# Fitting a minibinder to a MarR family protein

How can a small helical protein cover an oily surface that is bordered by charges? That was the problem at this site on a MarR family protein from Bacillota, where aromatic and aliphatic side chains lay among lysines, arginines and aspartates. Burying hydrocarbon generally pays, while taking water away from a charge costs energy unless a partner replaces it.

The target sequence was: MNKNSADYADEIIDLYSLLWDDFHKISFAQFKKYKFTAPQAMAVRQLKRTSYITLKELSEDLSLSKSTVSGIVDRLEKQCVVVREIPEDNRRTVRLSLSPEFIKDTDSTYIKKNCILDTIKNTDIKDIEKMIYGLEKFHTMLSANSKADKTNGDEEHY

The starting binder, 88 residues long, was: SEDEEEERIARIVAQLFPKSDPAYKILFKEIMRLEKEIEEAEEDGDDDSDDTKEKKRRKKFLQRVLIALLAYERNFLDDDEIEALARQ

The two are predicted to dock like this:
Amino acid sequence: MNKNSADYADEIIDLYSLLWDDFHKISFAQFKKYKFTAPQAMAVRQLKRTSYITLKELSEDLSLSKSTVSGIVDRLEKQCVVVREIPEDNRRTVRLSLSPEFIKDTDSTYIKKNCILDTIKNTDIKDIEKMIYGLEKFHTMLSANSKADKTNGDEEHY
Amino acid sequence: SEDEEEERIARIVAQLFPKSDPAYKILFKEIMRLEKEIEEAEEDGDDDSDDTKEKKRRKKFLQRVLIALLAYERNFLDDDEIEALARQ
Repeated sequence: MNKNSADYADEIIDLYSLLWDDFHKISFAQFKKYKFTAPQAMAVRQLKRTSYITLKELSEDLSLSKSTVSGIVDRLEKQCVVVREIPEDNRRTVRLSLSPEFIKDTDSTYIKKNCILDTIKNTDIKDIEKMIYGLEKFHTMLSANSKADKTNGDEEHY
Repeated sequence: SEDEEEERIARIVAQLFPKSDPAYKILFKEIMRLEKEIEEAEEDGDDDSDDTKEKKRRKKFLQRVLIALLAYERNFLDDDEIEALARQ
């Protein structure tokens, strides 16, 4: 049976959604390995948003006591998730950031690359080249349509 | 199944993602409320009750939603990076 353009659009959307879900499941699995408690997850989230902050600022952002946050940070530091830094221009102030290794290990690009490498290591080179071709072609077509949609939108008002 | 639950979590996170700040706060407050109630039940010897078991299941589920939300969230630009973009 021949597919029409709407059938192809549905298939492309379905494949994109499945790939999106696949990559997000991998990211979720990676974060689950750290076994964060809810307070730890909130601290990590806050440090993803605003790096290089004091314990006081983190405590205020989380609405938790300094002693509670200090304990959270101690455990995250032992896991190598958080690092403490003492600025050279203010040695009385300790600043908190996510560690470079945690950022790398949980970076979506790094996670996706490792997944792709694992997936294609037993894949025929010709099939890999077909996947790259399809993705490049789709990107090119979408980029051209974005420019054309601006023009066509104006013309369709006629 | 665990695959079906992960799909449900992904759909929940997709609905929450545009408003992630309120979602984090609501999830955190509810998880901590359940944790406190479970701890109190364990101190009272009620940890095997049906009510306490349901609270444990719900807390575990909400923790998984929180972690999934964290895993899906992209890094934010810092103030210097925002200022650099604004100058363009």

Every structure and binding effect here was a prediction model's best guess, and none was measured. Each mutant was made from the running best and compared with it.

## The central helices and the adjoining loop

The first mutant combined I31M and N75M. Binder I31, in helix 2, rested against target A38, while binder N75, in the loop after helix 3, grazed target K48. Introduced into the binder, the pair gave a predicted affinity that was severely compromised. No reliable bound arrangement emerged. Flexible methionine may have fitted less snugly than isoleucine, but neither edit could be blamed alone.

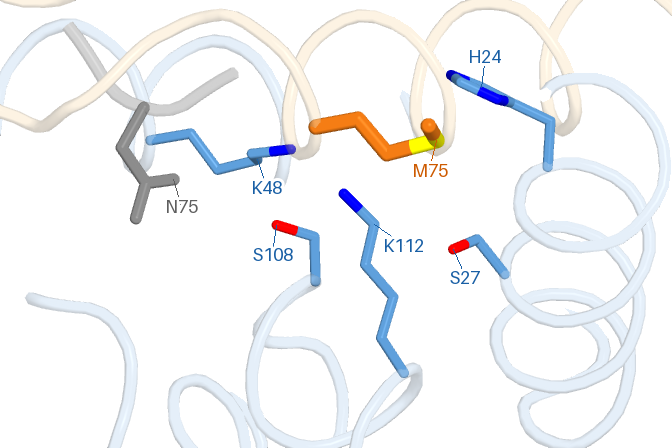
N75M is shown near target H24, S27 and K48, with the old side chain gray, the new one orange and target residues blue. Dashes in these pictures mark polar contacts in a single prediction; a bond that most other predictions lack is treated as absent in the text.

Next came E7D and F28Q. Binder E7, in helix 1, brushed target K25, and the binder's F28, in helix 2, lay against target A38, P39, M42 and L64. Predicted affinity for the target worsened sharply. The binder could not be placed with confidence, plausibly because a polar amide was a poor substitute for a ring on that nonpolar patch.

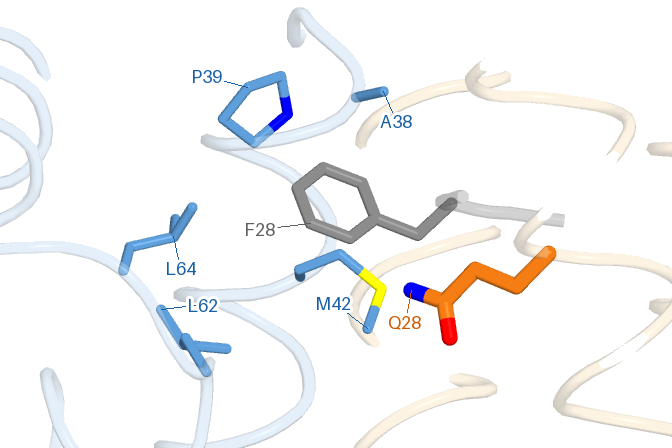
F28Q is shown with target A38, P39, M42 and L64.

F28E changed the same ring, this time alongside Y72L in helix 3, where the tyrosine had touched target W20 and H24. The outcome was a greatly destabilized complex in the prediction, with no trustworthy pose. Burying a carboxylate among hydrocarbons was probably costly, and losing the tyrosine may have added to the cost.

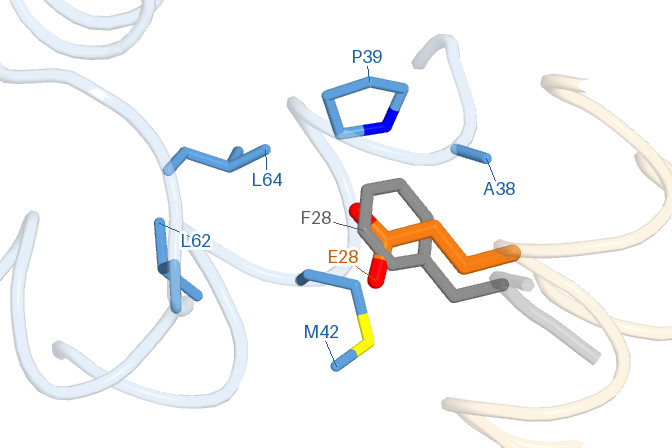
F28E is shown with target A38, P39, M42 and L64.

F28M put a nonpolar chain over that patch and was paired with L70Y. Binder L70, in helix 3, nestled among target F31, A41, V44 and R45, its backbone hydrogen-bonded to target K48. Together the edits left the expected affinity badly compromised, and the pose was again unresolved. Tyrosine may have been too bulky for the leucine's place, or methionine may have lacked the ring's broad face.

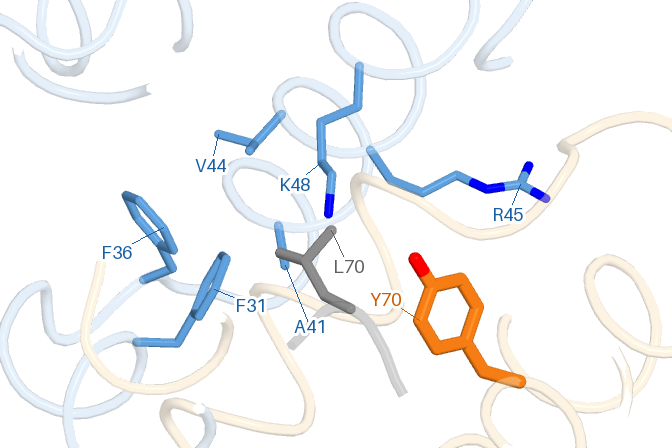
L70Y is shown among target F31, A41, V44 and R45.

I67A and L70T shortened that leucine and its helix 3 neighbour, binder I67, which had met target F28, F31 and F36. Computed affinity worsened greatly, and no dependable complex appeared. The smaller side chains likely left too much of the target's hydrophobic surface uncovered.

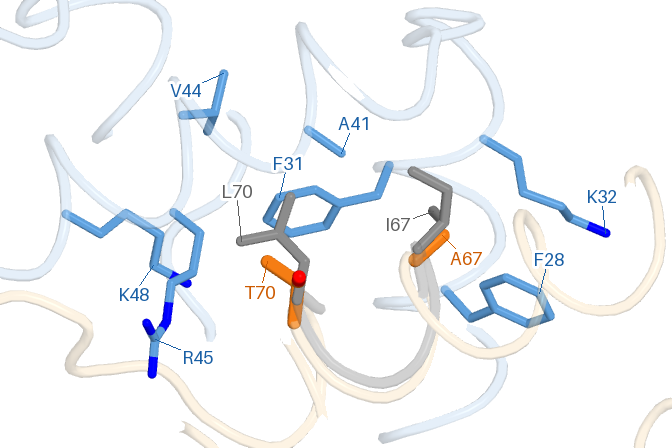
L70T and I67A are shown with target F28, F31, A41 and V44.

Y24Q arrived with N75I. Binder Y24, in helix 2, leaned on target M42 and R45, while binder N75 had only its glancing contact with target K48. The outcome was strong predicted destabilization. With no credible pose to inspect, loss of the ring's packing was only a suspicion. The starting design remained the running best.

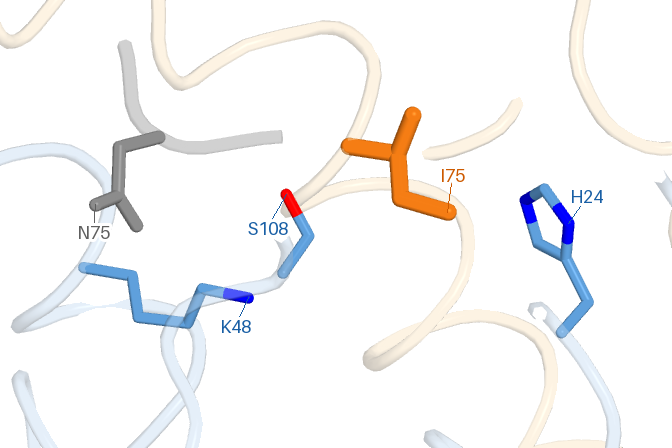
N75I is shown with target H24, K48 and S108.

## The outskirts and helix 1

P22K, in helix 2, and I82V, in helix 4, changed binder residues that had no lasting contact with the target. Introduced together, they gave a predicted affinity that was greatly improved, and this mutant became the running best.

Neither new residue engaged the target steadily either. Elsewhere, binder E7 settled against target F28 and took over from binder E6 in a salt bridge to target K32. Binder R11 paired with target D21, binder R64 no longer sat near the like charge of target K32, and binder A71 left target S27. Replacing proline might have steadied helix 2 and allowed better charge pairing, but the contacts did not reveal how either edit acted.

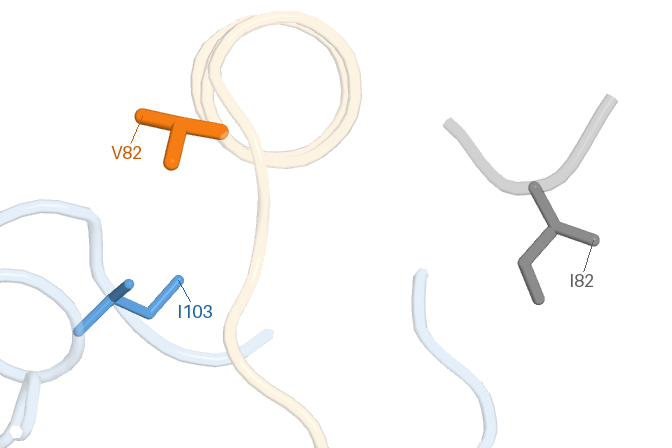
I82V is shown with target I103.

On that background came Q15L and A86N. Binder Q15, in helix 1, had touched target W20 and H24, whereas binder A86, in helix 4, had no regular partner on the target. Predicted affinity improved, and both edits were carried forward. Binder L15 lay against target H24 alone, and the backbone of binder K19 gained a hydrogen bond to target R45. Leucine was perhaps cheaper than glutamine to bury beside a ring, although A86N could also have contributed.

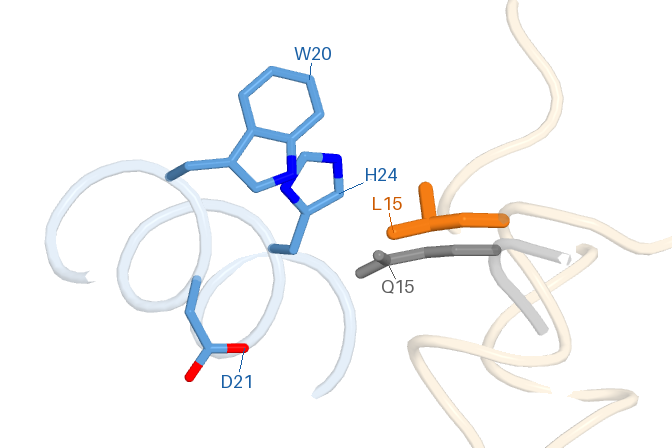
Q15L is shown with target W20, D21 and H24.

## Helix 2 and the loop after helix 3

The next mutant carried K25R and R74M. Binder K25, in helix 2, skimmed target M42 and D61, and binder R74, in the loop, made no persistent contact. The outcome was a less stable modelled complex. Binder R25 only brushed target D61, while binder M74 reached target F31, K48, L98 and F102. The pose shifted, and helix 1 lost packing against target H24, K25 and F28. The loop's new grip may have come at that helix's expense.

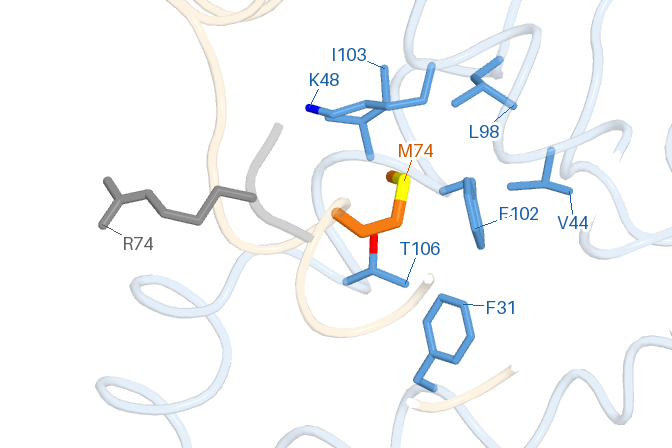
R74M is shown with target F31, K48, L98 and F102.

Y24Q and K25R then altered the ring on target M42 and R45, together with the lysine near target D61. In the binder, they gave a heavily compromised predicted affinity. Binder Q24 touched and hydrogen-bonded to target R45 but lost target M42. Binder R25 bonded to the backbone of target D61, while approaching the positive charge of target R45. The new hydrogen bonds apparently could not repay the lost packing and possible repulsion.

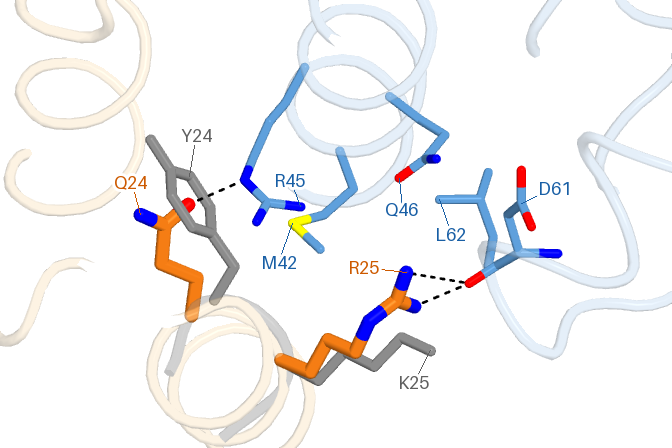
K25R and Y24Q are shown with target M42, R45 and D61.

R74M and N75V made the loop more hydrophobic. In the running best, binder R74 had no steady partner, and binder N75 lightly met target K48, I103 and D107. Expected affinity worsened. Binder M74 contacted target F31 and K48, and binder V75 contacted target S27, but the pose moved and binder R11 and L15 lost packing. Both mutants containing R74M thus suggested a trade between the loop and helix 1.

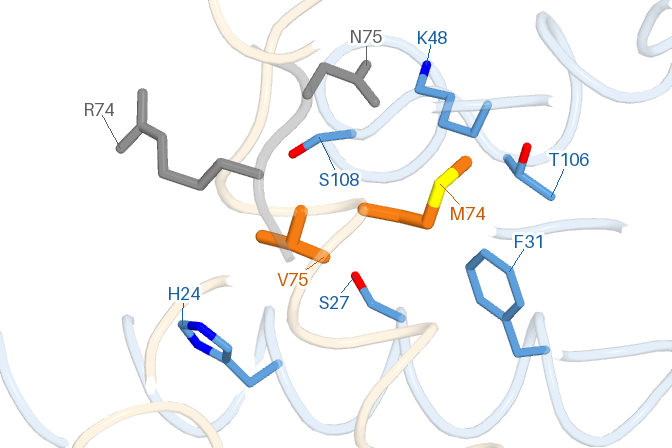
N75V and R74M are shown with target S27, F31 and K48.

Y24Q was next combined with N75V, replacing the ring over target M42 and R45 and the same lightly engaged asparagine. The computed outcome was a far less stable complex. Binder Q24 hydrogen-bonded to target R45, and binder V75 touched target S27 and S108, with a backbone hydrogen bond to the latter. In the shifted pose, binder R64 left target F28 and binder L66 left target A41. The loop contacts seemingly could not make up for the missing ring.

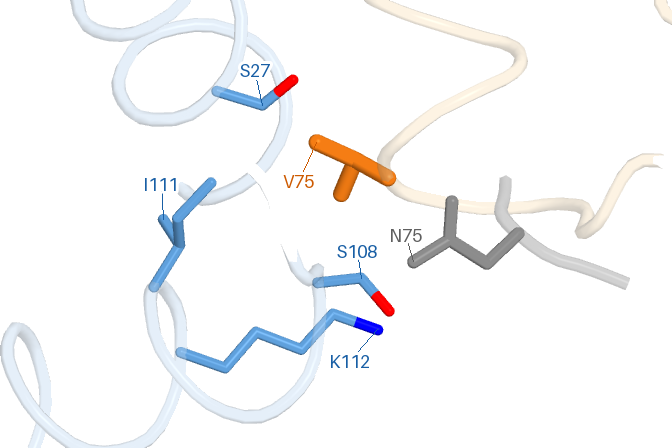
N75V is shown with target S27 and S108.

## Around target R45 and F28

D21Y and R64L each removed a charge. Binder D21, in helix 2, had formed salt bridges with target R45 and R49, and binder R64, in helix 3, had rested on target F28. With these edits introduced, predicted affinity was compromised. Binder Y21 lay against target M42 and R45 and hydrogen-bonded to the backbone of target D61, while binder L64 kept the contact with target F28. The lost salt bridges were the likelier cause, since an acid complements neighbouring arginines.

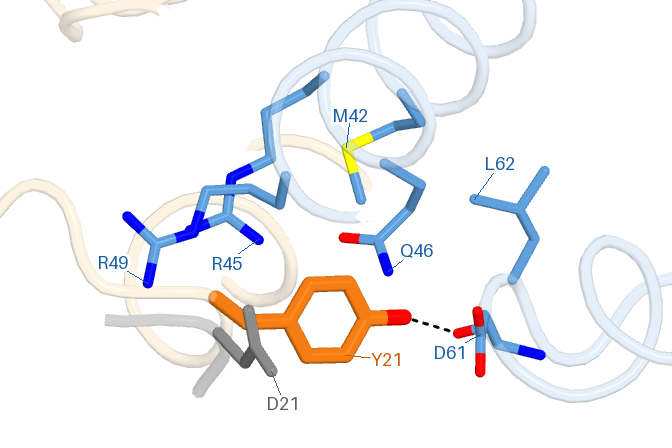
D21Y is shown with target M42, R45, R49 and D61.

K25R returned with R64Y, changing the lysine that skimmed target M42 and D61 and the arginine on target F28. Predicted affinity was roughly maintained, and the running best stayed in place. Binder R25 hydrogen-bonded to the backbone of target D61 and L62 and leaned on the latter, while binder Y64 still covered target F28. The bond from binder K19 to target R45 disappeared. Either both positions were tolerant, or gains and losses cancelled.

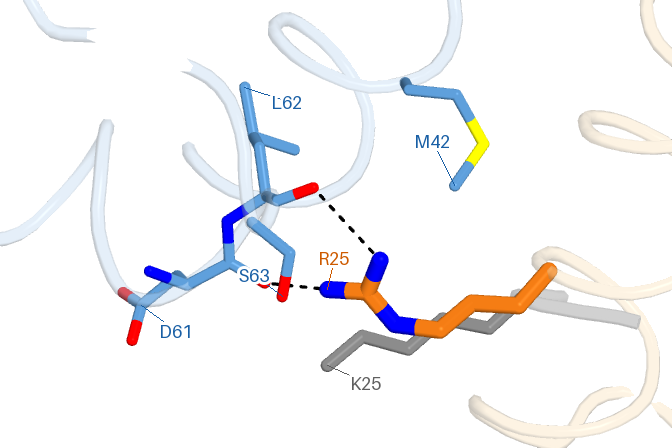
K25R is shown with target M42, D61 and L62.

Y24F removed a hydroxyl from the ring on target M42 and R45, while A68S added one to a helix 3 alanine that sat against target F28. The outcome was predicted destabilization. Binder F24 kept both partners, but binder S68 scarcely reached target F28, and hydrogen bonds from binder K19 and Y72 were lost. Serine may have suited the aromatic surface poorly, though a role for the tyrosine hydroxyl could not be excluded.

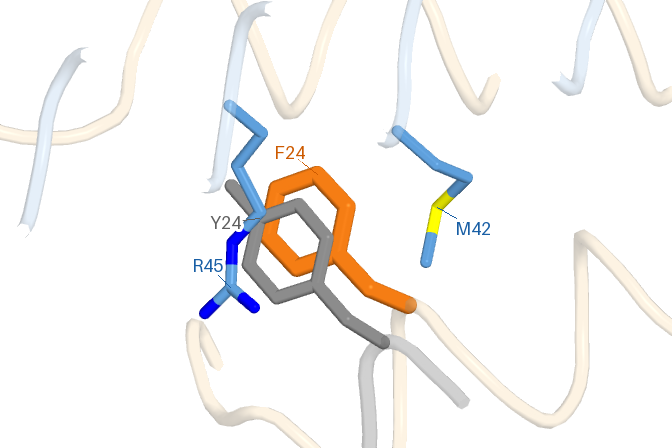
Y24F is shown with target M42 and R45.

Y24Q was also paired with S49D. The tyrosine had covered target M42 and R45, while binder S49 lay in a loop without stable target contact. Introduced into the binder, these edits gave a severely compromised predicted affinity. Binder D49 found no steady partner, and binder Q24 touched and hydrogen-bonded to target R45 but again abandoned target M42. Y24Q was never tried alone, yet every mutant containing it fared far worse, which pointed to the lost ring.

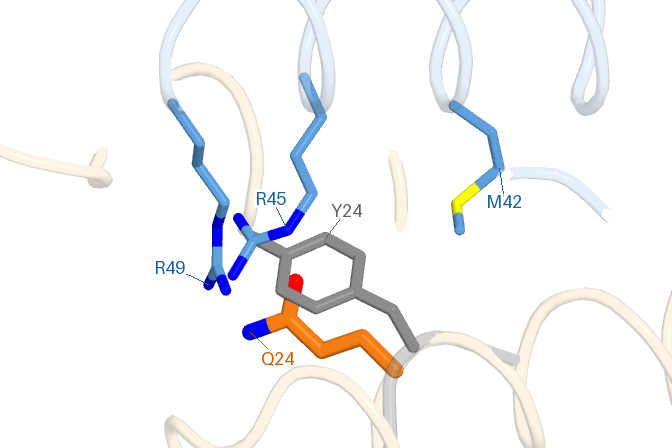
Y24Q is shown with target M42, R45 and R49.

## The whole interface

The overall best design carried P22K, I82V, Q15L and A86N. It was predicted to bind far better than the start, with a confidently modelled interface.

Its sequence was: SEDEEEERIARIVALLFPKSDKAYKILFKEIMRLEKEIEEAEEDGDDDSDDTKEKKRRKKFLQRVLIALLAYERNFLDDDEVEALNRQ

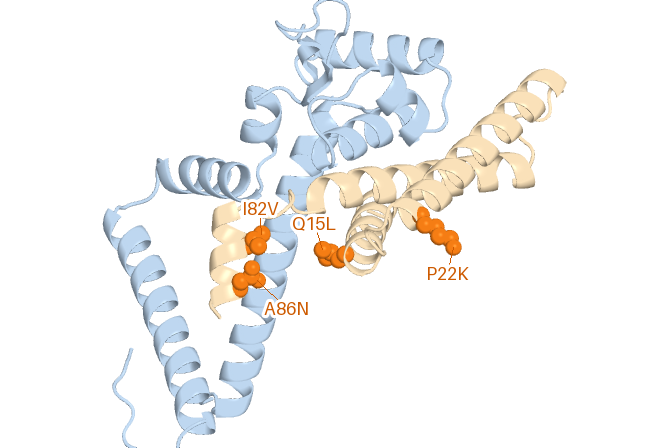
The final complex is shown with the target pale blue, the binder pale orange and side chains that differ from the start as orange spheres.

The predictions favored a closely fitted hydrophobic centre. Binder F28 and I31 supplied a ring and a branched chain around target A38, while binder I67, A68 and L70 laid aliphatic groups across target F28, F31 and V44. At the border, they favored an aromatic residue at binder position 24, spanning target M42 and R45, and complementary charges: binder D21 and E73 toward target R45, binder E7 toward target K32, and binder R11 toward target D21.

Because edits came in pairs, these preferences remained inferences. The predictions argued against polar or resized side chains in the centre, glutamine at binder position 24, removal of the acid at binder position 21, and hydrophobic loop contacts gained at the expense of helix 1. They favored leaving the centre intact and adjusting its surroundings, with binder L15 on target H24 and opposite charges paired around the edge.